Fitting a nanobody to the helices of HscB

A protein surface that mixes oily side chains with charged ones poses two problems at once. A binder has to cover the nonpolar atoms closely enough to push water away, yet leave the acids and bases with either water or a suitable partner. The site here, a largely helical surface on the Fe-S protein assembly co-chaperone HscB from Eurotiomycetes, has just this mixture. Nothing below comes from experiment: all structures and binding effects are computational predictions.

The target sequence: MHIMPASGFSAVSNPSPLQNGEQNNSTDDAESLINKPPDISTHYTIFPETIPVPPPRGSFSISIPDLRREFLRLQARAHPDKYPPGPKKQRAEALSSRINEAYRALSDPLSRAQYILASQHGIDLEAEDGAKDHPQDMETLMRVLEVQETIEEAQDELTVAQLKEENEERINGCVAALGSALDQGNIDEARKECVRLRFWYTIREGLREWEPGKGVRLIH

The starting binder, a 122-residue nanobody: EVQLQASGGGFVQPGGSLRLSCAASGATSGISISGWFRQAPGKEREFVSAIVNLGFIIHYYADSVKGRFTISRDNSKNTVYLQMNSLRAEDTATYYCAWLPLGSSSRGTDYWGQGTQVTVSS

Numbering runs sequentially along each chain rather than following an antibody scheme. Each candidate makes substitutions in the baseline, the best binder so far. CDR1, CDR2 and CDR3 are the nanobody's three binding loops.

Once I31V/L54F/S105N is made, the binder is predicted to grip the target about as tightly as the baseline, which stays in place. The pose shifts, but each position keeps its partners. V31 rests on target T202, N105 rests on target W210, and F54 lies against target R198 and F199. The hydrogen bond from position 54 to R198 also survives, plausibly because it uses the binder's backbone.

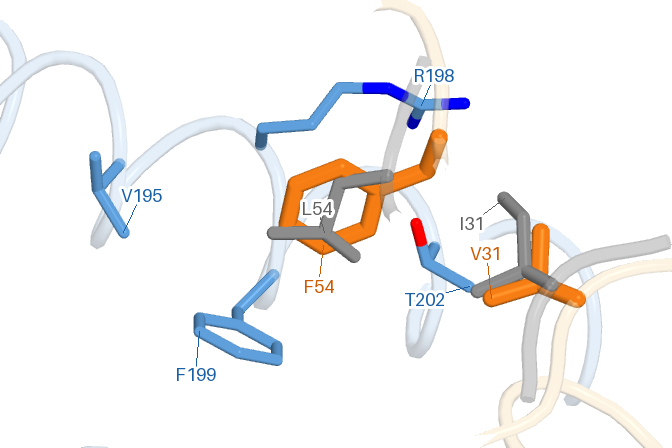
L54F and I31V near target R198, F199 and T202, with old side chains in gray, new ones in orange and target residues in blue. Throughout, dashed lines are the polar contacts of just the one model drawn; the text goes by what most predictions agree on, which may be fewer bonds.

V52S, in CDR2, greatly weakens predicted binding. The valine sits against the ring of target F199, whereas the serine candidate has no reliable modelled pose. A small hydroxyl side chain is probably a poor replacement for hydrocarbon beside that ring.

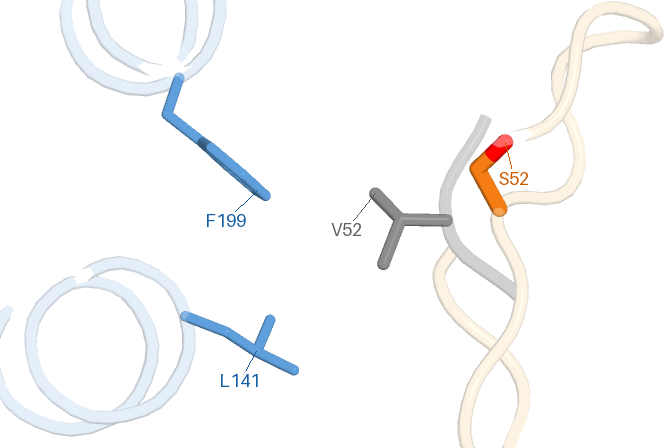
V52S laid onto the baseline's pose, with target L141 and F199.

With I31R/G103A/S106D, the binder is computed to underperform the baseline badly. In the baseline, I31 meets target T202, the G103 backbone hydrogen-bonds to target Q148, and S106 grazes target K214. The candidate cannot be placed with confidence. Arginine might be repelled by target R198, or alanine might restrict the loop, but neither effect is isolated.

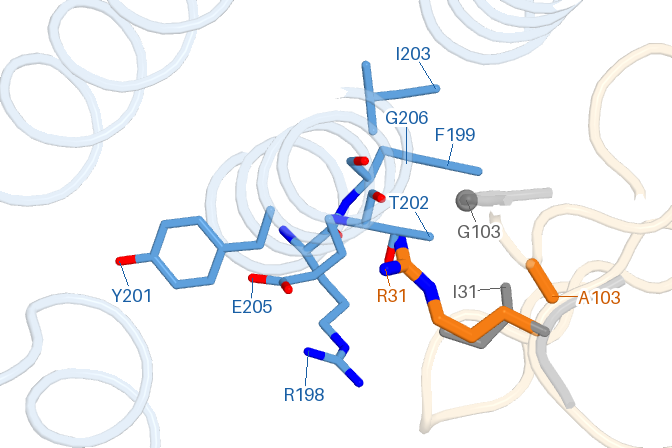
I31R and G103A laid onto the baseline's pose, near target R198, T202, E205 and G206.

As a variant of the baseline, G108R is expected to be about equally effective, and it is not kept. The CDR3 glycine brushes target R217, and the arginine only brushes target E152 and R217. Placing a positive charge near an acid does not guarantee a salt bridge.

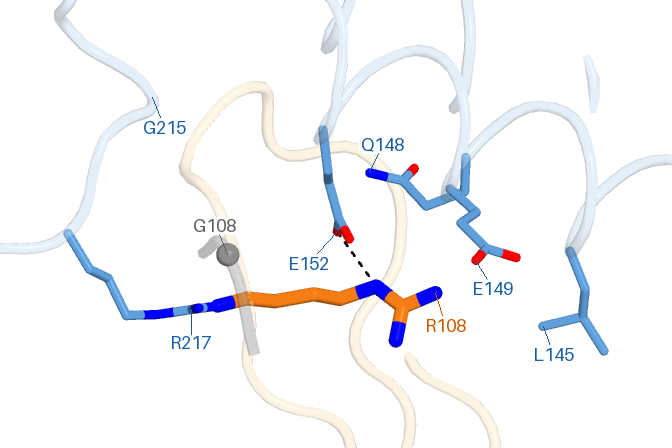
G108R with target Q148, E149, E152 and R217.

L102H/S105L/G108W carries a predicted loss of affinity. L102 starts among target V144, Q148, F199 and T202, a largely nonpolar setting that suits leucine. In the shifted pose, H102 lies against target L218 instead, while L105 trades target W210 for L145, which W108 also skims. Binder L54 gains target T202, but framework residue F47 loses target L141 and M142, and G103 loses its bond to target Q148. Changes in one loop can evidently unsettle distant contacts.

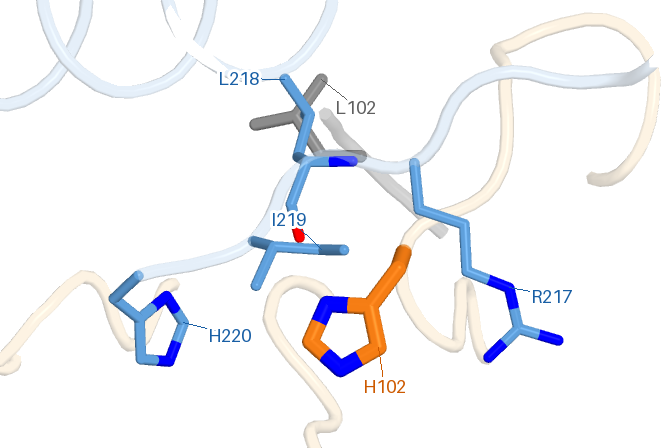
L102H, with the old binder laid onto the new pose, near target R217, L218, I219 and H220.

Once L100I/L102N/S106D is made, the modelled grip is far looser than the baseline's. N102 keeps only glancing contact with target Q148 and T202, giving up V144 and F199. I100 lightly touches target L145 and Q148, and D106 has no stable partner. The lost leucine packing is the likeliest cause, though three substitutions arrive together.

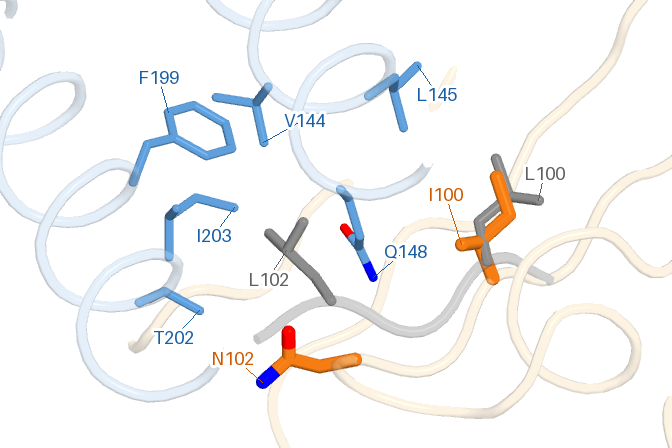
L102N and L100I among target V144, L145, Q148, F199 and T202.

G55R/G103R/S106W, spanning CDR2 and CDR3, sharply weakens computed binding. Originally G55 skims target E126, G103 bonds to target Q148 and S106 skims target K214. No dependable pose emerges with three bulky replacements, which may crowd the interface or disfavor backbone shapes that glycine allows.

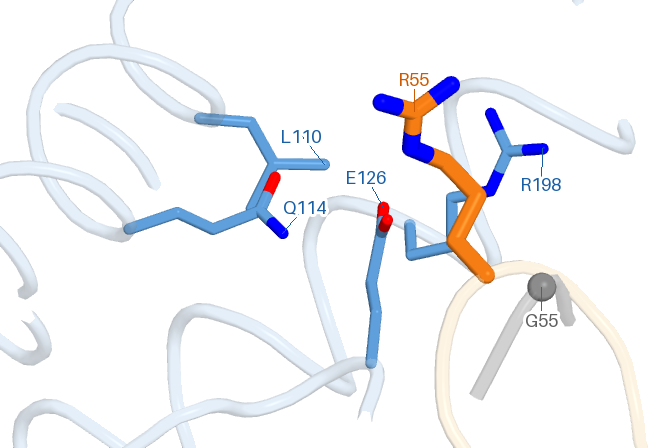
G55R laid onto the baseline's pose, with target L110, Q114, E126 and R198.

The I33K/V52I/L54I candidate is predicted to fall far short of the baseline, and its placement is uncertain. I33 normally covers target L141 and L145, so lysine would bring a charge onto an oily patch. That is a plausible cost, although reshaping binder positions 52 and 54, both against target F199, could also contribute.

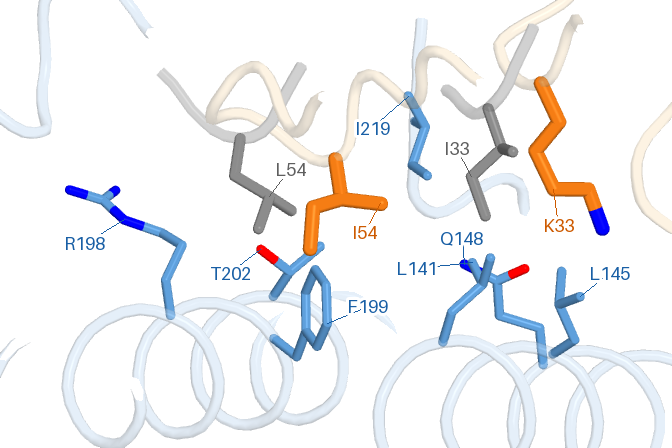
L54I and I33K with target L141, L145, R198 and F199.

G55N/F56E/I57N is a much weaker binder in the predictions, with no trustworthy pose. Baseline F56 lies against target L125, E126, V195 and R198, while its two neighbors make only faint contacts. Glutamate removes that broad ring and would put an acid near target E126, both probably unfavorable, though the two asparagines may share the blame.

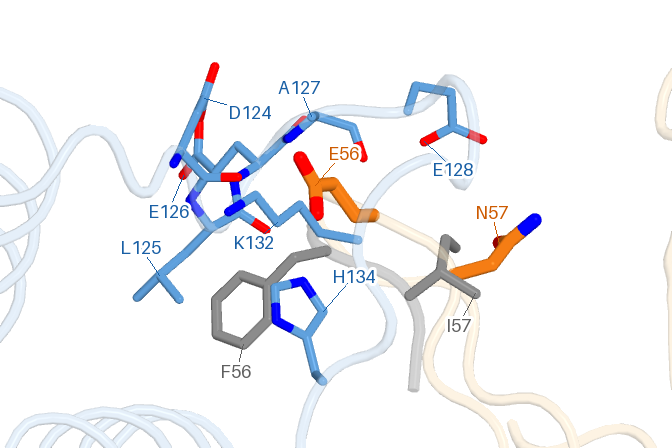
F56E and I57N laid onto the baseline's pose, near target L125, E126, E128 and H134.

I58L brings a predicted gain in affinity and becomes the baseline. This CDR2 residue keeps its contacts with target H134 and V195 and now also reaches target A131. Leucine and isoleucine are the same size and similarly oily, so moving the branch point seems simply to improve the fit.

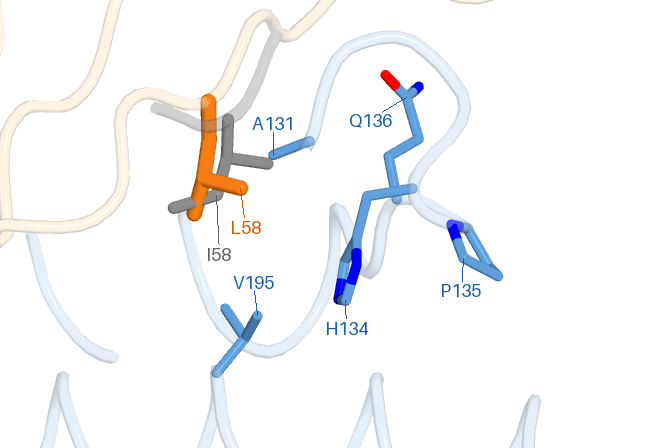
I58L beside target A131, H134 and V195.

Once I57A is added to this new baseline, the binder is expected to hold on far more loosely. I57 only grazes target E128 and A131, and alanine makes no lasting contact. The pose shifts, L58 picks up target F199, and S105 loses its packing and backbone hydrogen bond with target E209. Isoleucine's own contacts hardly explain so large a drop; it may help support the shape of CDR2.

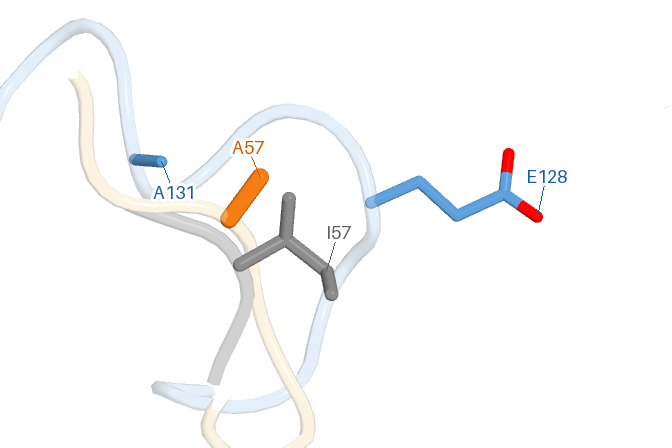
I57A with target E128 and A131.

I31D/L100I/D110S, in CDR1 and CDR3, strengthens predicted binding, and all three join I58L in the baseline. Where I31 had only a light touch on target T202, D31 packs against it, hydrogen-bonds to it and forms a salt bridge with target R198. S110 replaces an acid lying close to target E152 and hydrogen-bonds to that glutamate through both backbone and side chain. I100 remains a marginal contact.

Elsewhere, L54 gains target T202 and S104 bonds to target E209, while G103 and S105 lose backbone hydrogen bonds. Better charge matching at positions 31 and 110 is a reasonable explanation, but the credit belongs to the set.

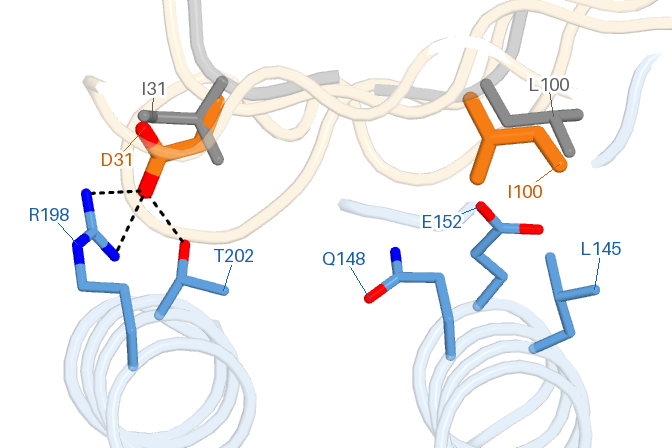
I31D and L100I with target L145, Q148, E152, R198 and T202.

With S104K, the binder is computed to perform like the baseline, which is retained. Lysine gives up serine's hydrogen bond to target E209 and leans on target E205, while S106 gains a hydrogen bond to target Q148. These exchanges may roughly cancel.

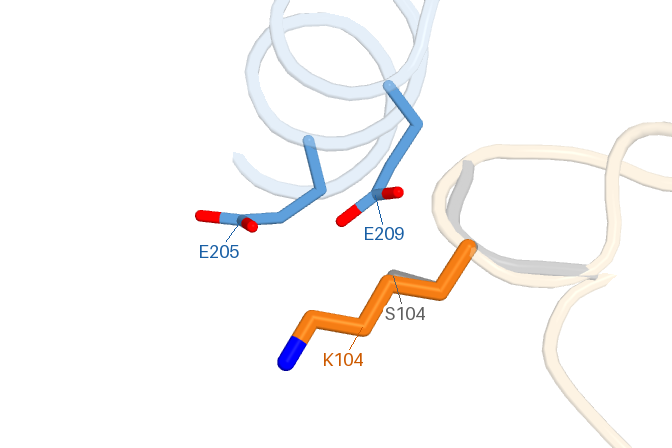
S104K with target E205 and E209.

As a variant of the baseline, I57L has about the same predicted strength and is not carried forward. I57 now has no persistent target contact, and leucine just reaches target A131. Nearby, F56 gains target H134 and L58 loses target V195. Set beside the alanine result, this suggests that nonpolar bulk matters more here than exact shape.

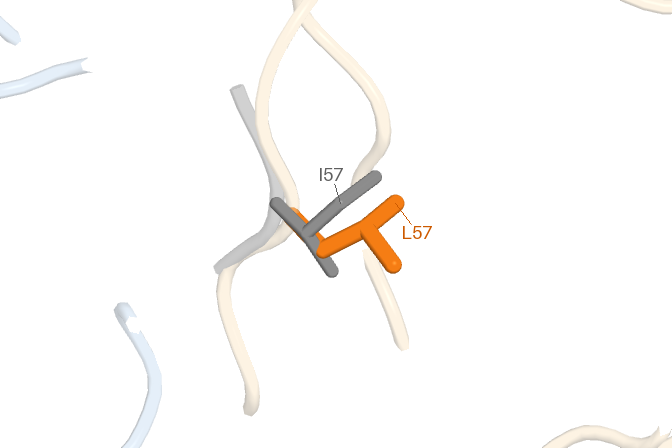
I57L, with no target residue close enough to be drawn.

For D31Y/F56Q/G103S, the prediction is a loss of affinity. Y31 still rests on target T202 but loses the hydrogen bond to it and the salt bridge to target R198. Q56 hydrogen-bonds to R198 and the backbone of target L125, yet no longer packs against target E126 or V195. S103 has no steady partner, L102 loses T202, and the P101 backbone gains a bond to target Q148. The new hydrogen bonds apparently do not repay what is lost.

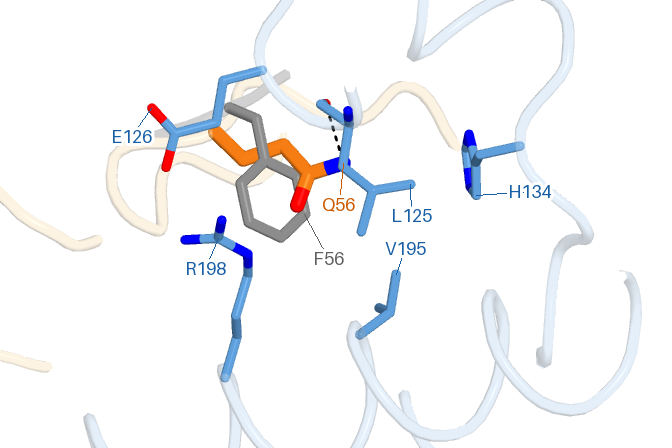
F56Q among target L125, E126, H134, V195 and R198.

Once F56L/L58Q/S110K is made, the computed grip is much looser. L56 loses the ring's contact with target R198, and Q58 presents a polar amide to target H134 and V195. K110 swaps the hydrogen bonds with target E152 for a salt bridge to target E149. Binder I33 also loses target L145, and S104 touches target E209 without bonding to it. One new ion pair seems unable to offset these scattered costs.

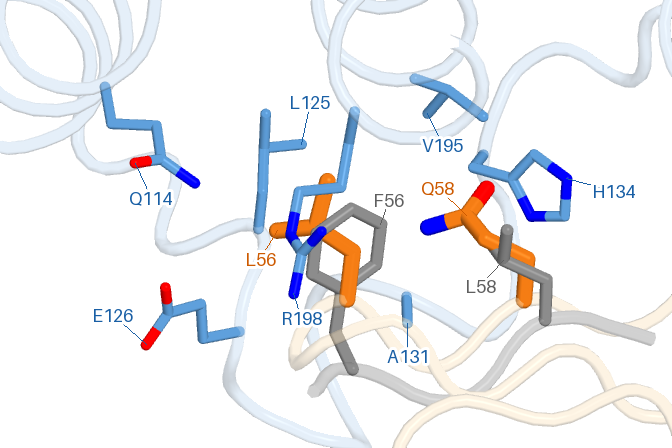
F56L and L58Q near target L125, E126, H134, V195 and R198.

G103L/R107D/T109P, all in CDR3, weakens modelled binding. L103 settles against target T202 and E205, P109 meets target L218, and D107 loses arginine's faint contact with target K214. Binder F56 gains target Q114 and P101 bonds to target Q148, while S104 loses its bond to target E209. The contacts do not clearly explain the decline; leucine and proline may strain the loop.

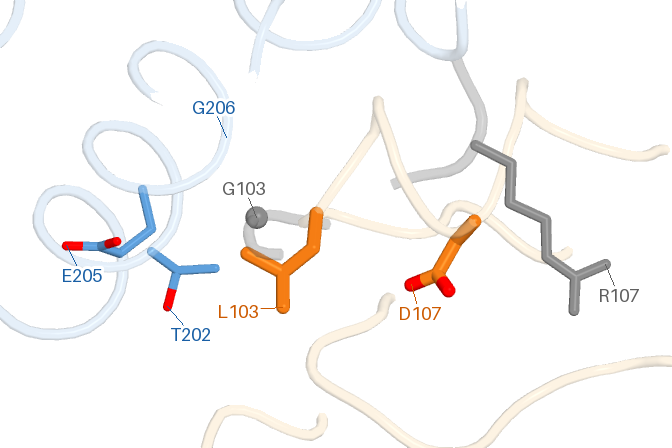
G103L and R107D with target T202, E205 and G206.

The best design overall is I31D/I58L/L100I/D110S, which has a confidently modelled interface and is predicted to bind far better than the starting nanobody.

Its sequence: EVQLQASGGGFVQPGGSLRLSCAASGATSGDSISGWFRQAPGKEREFVSAIVNLGFILHYYADSVKGRFTISRDNSKNTVYLQMNSLRAEDTATYYCAWIPLGSSSRGTSYWGQGTQVTVSS

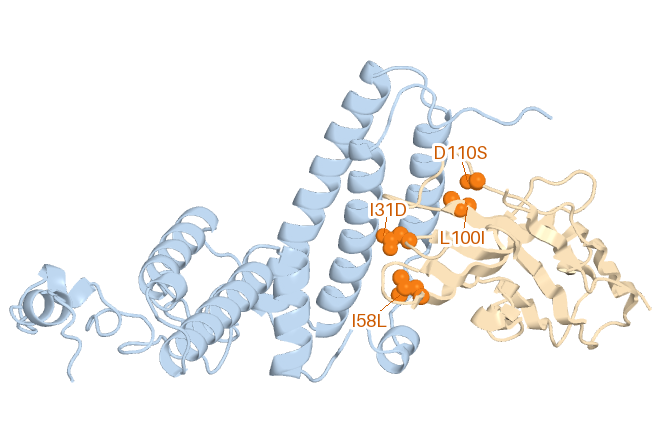
The whole final complex, with the target in pale blue, the binder in pale orange and side chains that differ from the start as orange spheres.

For this target, the predictions favor a broad nonpolar core. Binder I33, F47 and Y60 cover the target stretch of M138, L141, M142 and L145, while V52, L54 and Y60 gather around target F199. An aromatic ring at binder position 56 and leucine at 58 suit the area around target V195. Leucine appears preferred at 102, beside target Q148 and T202, as does a bulky aliphatic residue at 57, despite its scant contact.

Around that core, the favored combination includes an acid at binder position 31 facing target R198 and a small, neutral hydrogen-bond donor at 110 facing target E152. The predictions argue against making core positions polar or charged, shrinking position 57, and, less certainly, replacing G103, which only changes alongside other residues. Added hydrogen bonds or salt bridges are not expected to help when they come at the expense of core packing.